# Designing an Antibody Fv Against CutA: Reading an Interface One Mutation at a Time

A tryptophan on a β-strand is the landmark of this site. Large, flat and aromatic, with one polar NH group on its ring, it can take both contacts and hydrogen bonds from a binder. It belongs to the divalent-cation tolerance protein CutA from Actinomycetes, and the binder is an antibody Fv with a heavy chain (HC) and a light chain (LC).

Structures and rankings alike come from a prediction model, and no experiment has confirmed any of them.

Target sequence: MTAENVVVTTTTDSEDAARSLAAGAIEARLGACAQVLGPVTSVYRWEGAVQTEPEWRVEIKTTARRSEELTAHLLEHHTYDTPEVITTPITGGSPAYLSWLAEETR

Starting design: VH: QVQLVQSGAEVKKPGSSVKVSCKASGGSFRKNIISWVRQAPGQGLEWMGGIIIIYDIANYAQKFQGRVTITADESTSTAYMELSSLRSEDTAVYYCARAVKQGGHIRYDVWGKGTTVTVSS VL: QSVLTQPPSVSAAPGQKVTISCSGSSSNIGSYGVSWYQQLPGTAPKLLIYDNKPGSSGIPDRFSGSKSGTSATLGITGLQTGDEADYYCGTNDKSLSLGLVFGGGTKLTVL

Predicted structure:
């Protein structure tokens, strides 16, 4: 497989929801570490007009092996009608950190 | 499709409390966001509060803060709204509704039939 | 007291067209999509329109929704006597997280 480690990213509209998603993923051992970032400014088109609003981003480091299950977990616990859950490859990193990542998501 | 079935009408004295139930069927209960909206006789709709069931997080309109408690019981697929310190002005029909949410965009796509609460001495 | 302003009543003859306005602010209609609820006499509200889409597949094409700036409009063409109802607009507000602010309602009479 091309990448053994990935970041799974989701976005929600409150810090409390973001913290809950992050904590739930780690508690289920589906991610090794999650960062909650925000508020961020989301810019998007809605009914032909550009909208802006604050959101909170959750970035979860995990292994590719767990990424499908992590995605399903986030979808199950997300409150949006159509939530963002996207996966990006980690193309490299410090060996000790990547080893720890694999151990915590075993 | 989700359906919401509410408890029956209640007659209450001032100063007491009422607890209205809203049983959801069809679909996954814990995925629901349930809001409570009331309508006094001849008046418009007024949001009271809501709960994100999966997170067990309730939010309340400032007007009702301290008097309203919204909860959910996954084992019975039922949400509850309890309003305390009832006054005659609390006479209304109380609706539960399911919220569909995408960021800050919200709509109530399913409504219960309402529970009439009459507060009289 | 409603946060959003609607006319208290509108009327028209069967077969005609009406519009129902809903005025708000940048903190609500200007920021979030608007939904419209039909309340037939003695019944619960029903989602009729959200944004510019029908609330369900059973909603006739003669109901439409639009918004511009801080105002939204419900359009109803081909009026029928069964359309007599109260109509409410609703949207989120930046002061809320799970709720809607509503208009005061508009009573539609089909003469």
């Amino acid at each position: 497989m091309t990448a053994e480690n990935v970041v799974v990213t989701t976005t929600t509209d409150s810090e409390d929801a973001a913290r809950s998603l992050a904590a739930g993923a780690i508690e289920a051992r589906l991610g090794a570490c999650a960062q909650v970032l925000g508020p961020v400014t989301s810019v998007y088109r809605w009914e032909g007009a550009v909208q802006t609003e604050p959101e909170w981003r959750v970035e979860i480091k995990t292994t590719a092996r767990r990424s499908e299950e992590l995605t399903a977990h986030l979808l199950e616990h997300h409150t949006y009608d159509t939530p963002e859950v996207i996966t990006t490859p980690i193309t490299g990193g410090s060996p000790a950190y990547l080893s720890w990542l694999a151990e915590e998501t075993r | 499709q989700v359906q919401l079935v509410q408890s029956g009408a209640e007659v209450k004295k001032p100063g007491s409390s009422v607890k209205v139930s809203c049983k959801a069927s069809g679909g996954s209960f814990r995925k629901n966001i349930i809001s409570w909206v009331r309508q006094a006789p001849g008046q418009g709709l007024e949001w009271m509060g809501g709960i994100i069931i999966i997170y067990d997080i309730a939010n309340y309109a400032q007007k009702f803060q301290g008097r309203v408690t919204i909860t959910a019981d996954e084992s019975t697929s039922t949400a509850y709204m309890e309003l305390s310190s009832l006054r005659s002005e609390d006479t209304a029909v109380y609706y539960c509704a399911r919220a569909v949410k995408q960021g800050g965009h919200i709509r109530y796509d399913v409504w219960g039939k309402g529970t009439t609460v009459t507060v009289s001495s | 007291q409603s946060v959003l302003t609607q006319p208290p009543s509108v009327s028209a003859a069967p077969g005609q067209k009406v519009t129902i306005s809903c005025s708000g602010s940048s903190s609500n209609i200007g920021s979030y999509g608007v939904s419209w609820y039909q309340q037939l006499p003695g019944t619960a509200p029903k989602l009729l329109i959200y944004d510019n889409k029908p609330g369900s597949s059973g909603i006739p094409d003669r109901f439409s929704g639009s918004k511009s700036g801080t105002s939204a409009t419900l359009g109803i063409t081909g009026l029928q006597t069964g359309d007599e109802a109260d109509y409410y607009c609703g949207t989120n507000d930046k002061s809320l997280s799970l709720g809607l602010v509503f208009g005061g309602g508009t009573k539609l009479t089909v003469l």

Residues are numbered sequentially along each chain. Binder residues carry the prefix HC or LC; those without a prefix belong to the target.

The landmark is Trp46. Around it lie strand residues such as Tyr44, Glu53 and Glu55, a helix with Ala17, Ser20 and Leu21, another ending near His77, and a loop from His78 to Thr82. In the starting model, HC Lys31 and HC Tyr55 reach the helices, and CDR-H3 covers the strands and the loop. The light chain meets Trp46 and Glu47 through LC Asp51 and LC Asn52.

Each round tests a change on the working design, which is replaced only when the new version ranks better. Each heading names the mutation, so pause there and guess.

## Round 1. HC G104D

This CDR-H3 mutation ranks worse than the starting design, which stays in place. HC Gly104 makes a hydrogen bond to Glu53 through its backbone. The model does not place HC Asp104 confidently, so its new contacts cannot be read. One likely problem is charge: an acidic side chain is introduced close to the acidic Glu53.

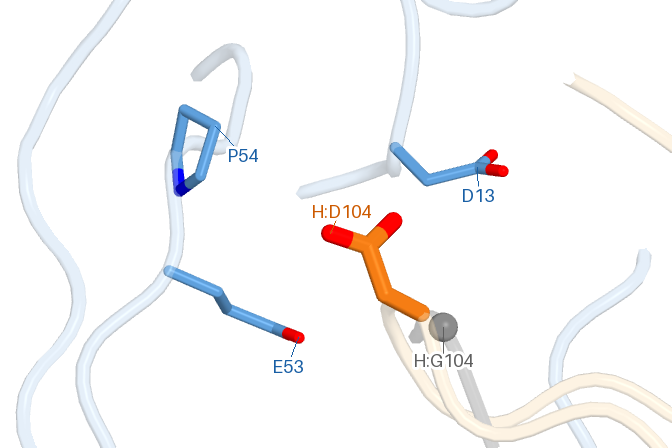
HC G104D, with target residues Asp13, Glu53 and Pro54; the old side chain is gray, the new one orange and the target's residues blue. Dashes in these pictures mark polar contacts in a single prediction; some don't hold up in repeat predictions, and the text doesn't count them.

## Round 2. HC V100R

Replacing this CDR-H3 valine with arginine is predicted to improve binding, and the mutation joins the working design. HC Val100 rests against Asp81. HC Arg100 keeps that contact and adds a salt bridge to the same residue, while neighboring HC Lys101 now also touches Thr79. The gain probably reflects the pairing of opposite charges, which valine cannot offer.

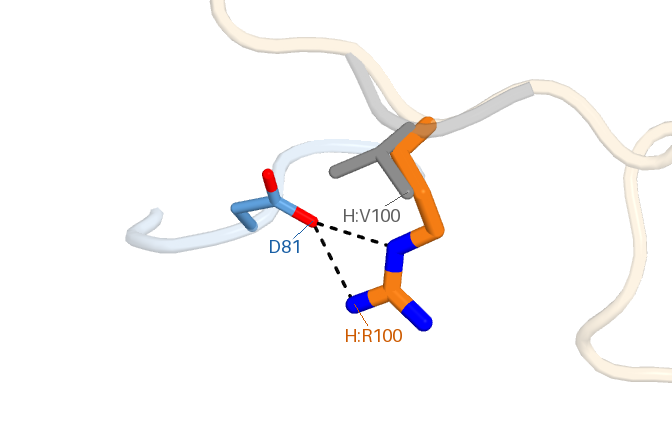
HC V100R, with target residue Asp81.

## Round 3. HC G103R

Here the mutated design ranks far better, and it becomes the working design. HC Gly103, also in CDR-H3, has only light contact with Asp13, Glu53 and Tyr80. HC Arg103 lies against Tyr44, Glu53, Glu55 and Tyr80, and forms a salt bridge with Glu55. HC Lys101 gains contact with Tyr80, although HC Lys31 gives up a hydrogen bond to the backbone of Glu76. A long, positively charged side chain appears well suited to this acidic stretch of strand.

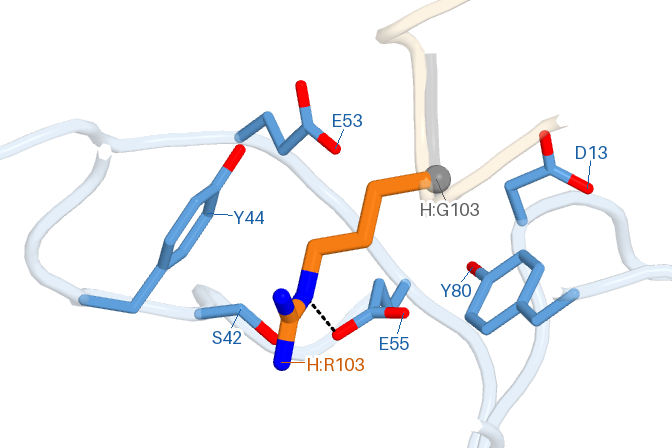
HC G103R, with target residues Asp13, Ser42, Tyr44, Glu53, Glu55 and Tyr80.

## Round 4. HC K101S

Shortening this CDR-H3 lysine to serine ranks far worse, so the working design keeps its lysine. HC Lys101 has a salt bridge with Asp13, a hydrogen bond to Thr79, contact with Tyr80 and a backbone-to-backbone hydrogen bond with Asp81. HC Ser101 retains only a hydrogen bond to Asp13. Nearby, HC Ile33 loses Thr79 and HC Gln102 loses Trp46. A few new contacts appear, including one from HC Tyr55 to Leu21, but they do not make up the difference. The likeliest reason is that serine has neither the charge nor the length of lysine.

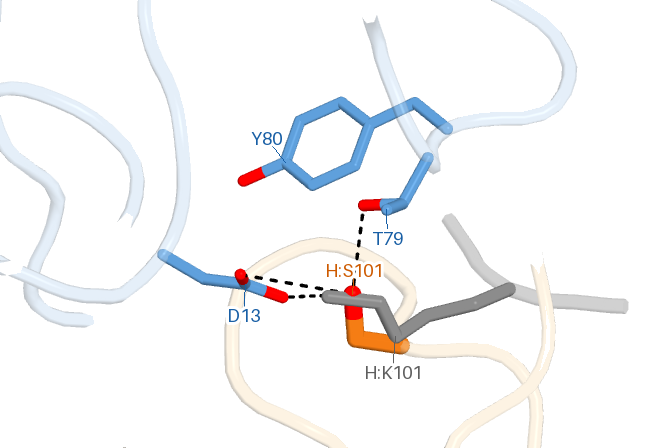
HC K101S, with target residues Asp13, Thr79 and Tyr80.

## Round 5. HC H105L

Leucine at this CDR-H3 position is predicted to impair binding by a large margin, and the mutation is dropped. HC His105 hydrogen-bonds to Tyr44 and rests against both Tyr44 and Trp46. HC Leu105 keeps just a slight touch on Trp46. Elsewhere, HC Arg103 loses its contact with Glu53, and HC Tyr55 exchanges Thr79 for Leu21. Since the leucine side chain cannot hydrogen-bond, the lost polar link to Tyr44 probably matters.

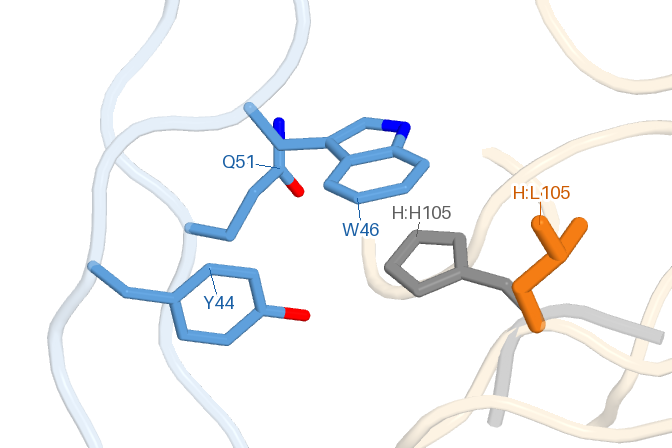
HC H105L, with target residues Tyr44, Trp46 and Gln51.

## Round 6. HC R100Y + LC G33L

Together, these mutations rank far worse, and neither is kept. In CDR-H3, HC Arg100 has a salt bridge with Asp81; HC Tyr100 still touches that residue and hydrogen-bonds to it, but carries no positive charge. In CDR-L1, LC Gly33 has no steady contact, and LC Leu33 adds only a faint one with Trp46. HC Lys101 also loses its contact with Tyr80 and its backbone pairing with Asp81. The missing charge at HC 100 is a plausible factor, but with two mutations made at once, the blame cannot be assigned.

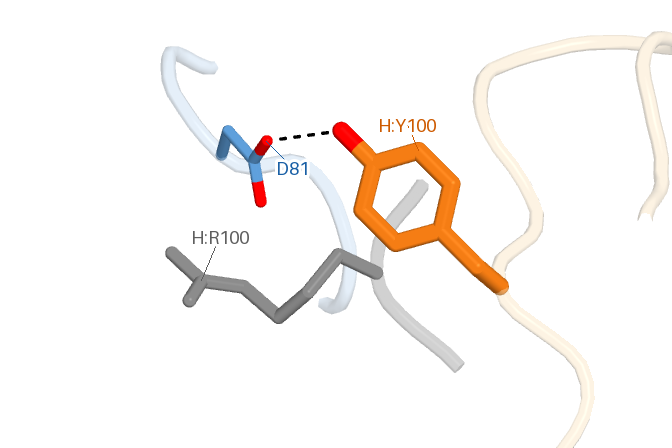
HC R100Y, with target residue Asp81.

## Round 7. LC G30K

This CDR-L1 mutation leaves the ranking essentially unchanged, so the working design stands. LC Gly30 has no steady contact with the target, and LC Lys30 only grazes Gln51. HC Lys31 gains a hydrogen bond to the backbone of His78, and HC Tyr55 gains contact with Leu21, yet neither shift lifts the ranking. The new lysine probably finds too little of the target to matter.

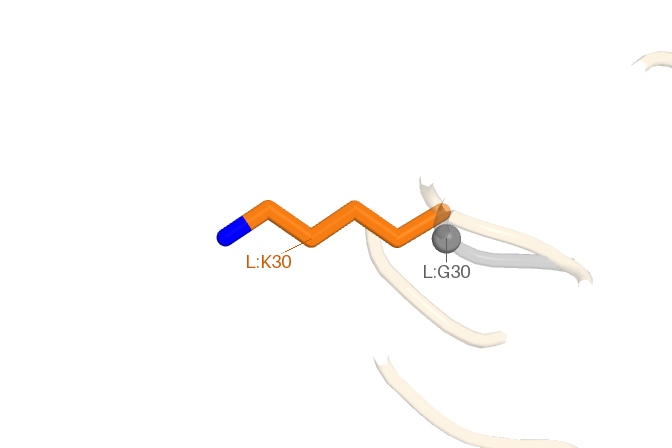
LC G30K, where no target residue is close enough to be drawn.

## Round 8. HC Y55H + LC D51K

This pair ranks better, and both mutations enter the working design. In CDR-H2, HC Tyr55 touches Ala17, Ser20 and Thr79, and hydrogen-bonds to the backbone of His77. HC His55 keeps that bond, adds another to Ser20, and rests against Ala17, Ser20, Leu21 and His77.

In CDR-L2, LC Asp51 hydrogen-bonds to Trp46 but sits near Glu47, which has the same charge. LC Lys51 rests against Trp46 instead. There are costs: LC Lys53 loses a salt bridge with Glu47, and LC Asn52 loses a hydrogen bond to it. Relief of the repulsion at Glu47 may contribute, but this round cannot divide the credit between the two mutations.

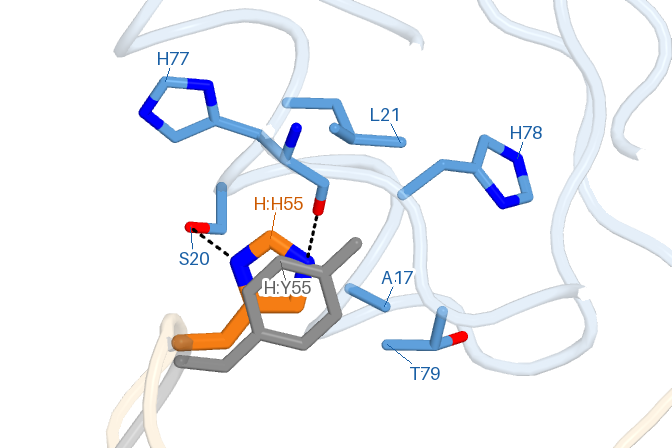
HC Y55H, with target residues Ala17, Ser20, Leu21, His77, His78 and Thr79.

## Round 9. LC G33S

Serine at this CDR-L1 position is predicted to improve binding, and the working design takes it on. LC Gly33 lies only loosely near Trp46 and Glu47, whereas LC Ser33 hydrogen-bonds to both. A framework residue, LC Lys67, also gains a salt bridge with Glu47. In exchange, HC Lys101 loses Thr79 and HC His105 loses its packing against Tyr44. The likely benefit is a small polar side chain where glycine has none.

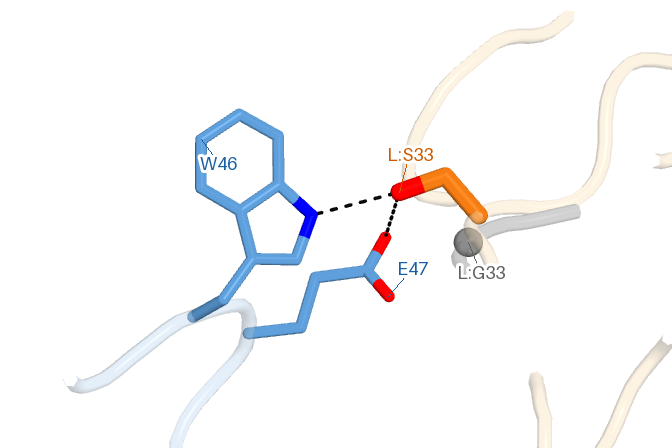
LC G33S, with target residues Trp46 and Glu47.

## Round 10. HC I54N

The ranking barely moves with this CDR-H2 mutation, and the working design keeps its isoleucine. HC Ile54 rests against His77. HC Asn54 does the same and adds a hydrogen bond to the backbone of Glu76. HC Ser28 gains a hydrogen bond to Glu76 as well, and HC Ile52 and HC Lys101 both reach Thr79. The contacts alone do not explain why these additions bring no predicted gain.

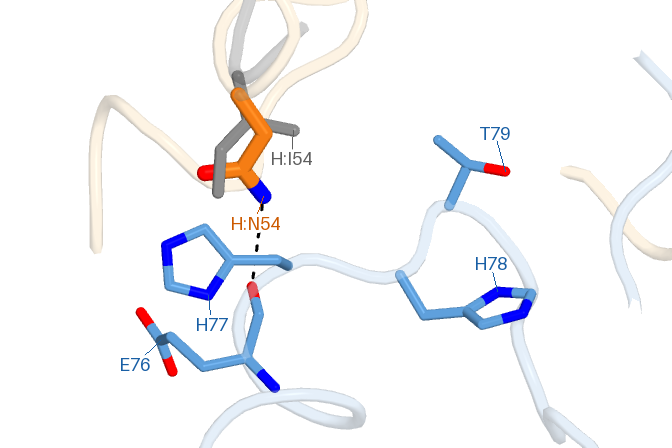
HC I54N, with target residues Glu76, His77, His78 and Thr79.

## Round 11. HC R103F + LC Y50P

The double mutant ranks worse, and the working design is unchanged. HC Phe103 still lies against Tyr44, Glu53 and Glu55, and adds Trp46, but the salt bridge of HC Arg103 with Glu55 is gone. On the light chain, LC Tyr50 touches Trp46 lightly and LC Pro50 has no steady contact. LC Lys51 loses Trp46 and Glu47, and LC Lys67 loses its salt bridge with Glu47. Loss of the arginine's charge probably hurts, though the proline's share remains unknown.

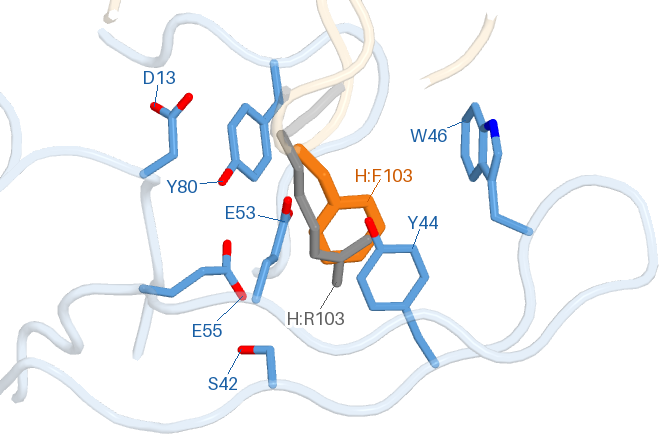
HC R103F, with target residues Asp13, Ser42, Tyr44, Trp46, Glu53, Glu55 and Tyr80.

## Round 12. LC Y32W

Exchanging one aromatic residue for a larger one in CDR-L1 makes no real difference to the ranking, and the tyrosine stays. LC Tyr32 has slight contact with Glu53, while LC Trp32 rests against it more fully. At the same time, HC Gly104 loses its backbone hydrogen bond to Glu53, and LC Lys67 loses its salt bridge with Glu47. Perhaps the added contact and the lost polar links cancel out.

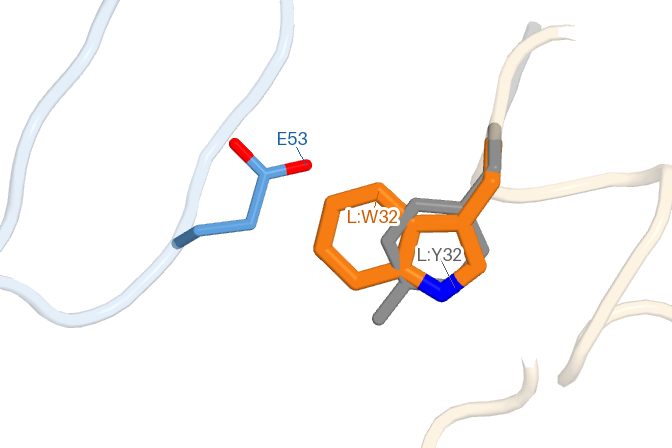
LC Y32W, with target residue Glu53.

## Round 13. HC I33N + HC H55W

Combined, these mutations are predicted to impair binding, and neither is adopted. In CDR-H1, HC Ile33 rests against Thr79, but HC Asn33 hardly meets it. In CDR-H2, HC Trp55 holds the same neighbors as HC His55 and the hydrogen bond to the backbone of His77, but loses the one to Ser20. HC Ile57 also loses Ala17. The weaker contact at HC 33 and the missing bond at HC 55 could both play a part; the round does not separate them.

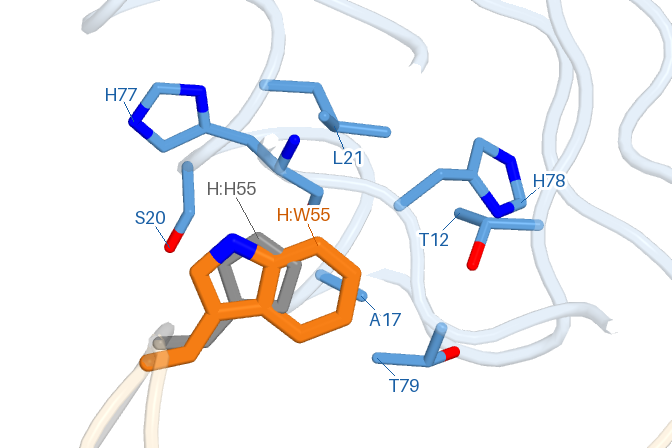
HC H55W, with target residues Thr12, Ala17, Ser20, Leu21, His77, His78 and Thr79.

## Round 14. LC S33K

Lysine in place of this CDR-L1 serine ranks far worse, and the serine is retained. LC Ser33 hydrogen-bonds to Trp46 and Glu47. LC Lys33 lies against Trp46 but makes neither bond, and no salt bridge with Glu47 appears despite the opposite charges. LC Lys67 loses its own salt bridge there too. The larger side chain is probably a poor fit for this spot.

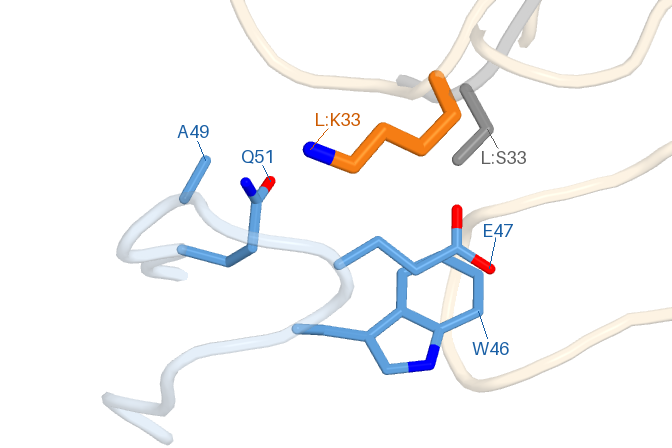
LC S33K, with target residues Trp46, Glu47, Ala49 and Gln51.

## Round 15. LC K51S

Serine at this CDR-L2 position ranks about level with the working design, which therefore keeps its lysine. LC Lys51 rests against Trp46 and Glu47. LC Ser51 gives up Trp46 but hydrogen-bonds to Glu47, while LC Lys67 loses its salt bridge with that residue. A small polar side chain seems able to stand in for the lysine, perhaps because neither repels Glu47.

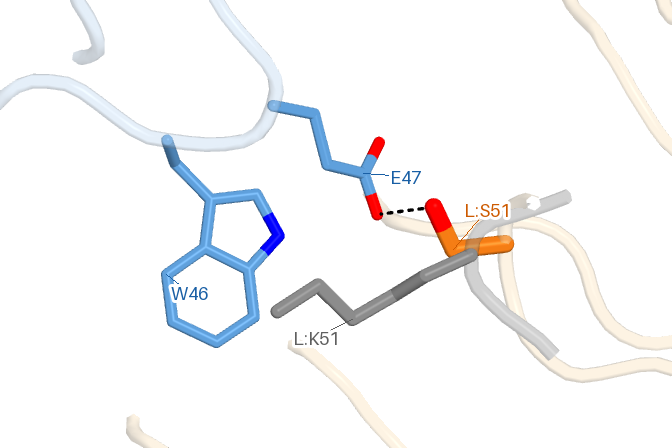
LC K51S, with target residues Trp46 and Glu47.

## The Final Design

The best design overall is the one reached in Round 9. It carries HC Y55H, HC V100R, HC G103R, LC G33S and LC D51K, and ranks far better than the starting design.

Final design: VH: QVQLVQSGAEVKKPGSSVKVSCKASGGSFRKNIISWVRQAPGQGLEWMGGIIIIHDIANYAQKFQGRVTITADESTSTAYMELSSLRSEDTAVYYCARARKQRGHIRYDVWGKGTTVTVSS VL: QSVLTQPPSVSAAPGQKVTISCSGSSSNIGSYSVSWYQQLPGTAPKLLIYKNKPGSSGIPDRFSGSKSGTSATLGITGLQTGDEADYYCGTNDKSLSLGLVFGGGTKLTVL

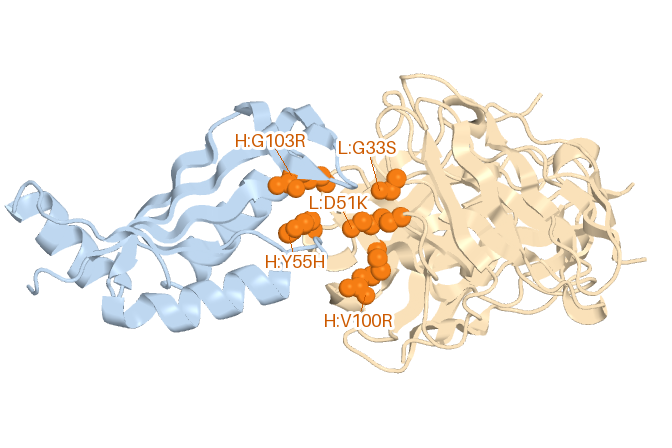
The whole final complex, with the target in pale blue, the binder in pale orange, and the side chains that differ from the start as orange spheres.

## What This Target Wants From a Binder

The predictions favor a CDR-H3 rich in positive charge. HC 103 favors arginine, which pairs with Glu55, and HC 101 favors lysine, which pairs with Asp13. Arginine also suits HC 100, opposite Asp81, although the round that removed it changed a second residue too. HC 105 favors histidine, which can both hydrogen-bond to Tyr44 and rest against Trp46; leucine is a poor substitute. At HC 104, glycine is preferred to aspartate, in keeping with the acidic surroundings.

On the light chain, LC 33 favors a small polar residue. Serine beats glycine there, lysine is strongly disfavored, and leucine fares badly in a pair. At LC 51, lysine and serine rank alike, so avoiding an acid near Glu47 may matter more than adding a positive charge.

Advice for the helix side is less certain. Histidine at HC 55 and isoleucine at HC 33 are both in the best design, but each was varied only alongside another mutation. HC 54, LC 30 and LC 32 tolerate the changes tried. HC Lys31, HC Gln102 and HC Arg107 make contacts in the final model but were never varied, so their importance remains open.

Above all, avoid placing acids beside this target's own acids, trading away charged or hydrogen-bonding side chains in CDR-H3, and crowding LC 33. A longer list of contacts is no guarantee of a better ranking, as HC I54N shows.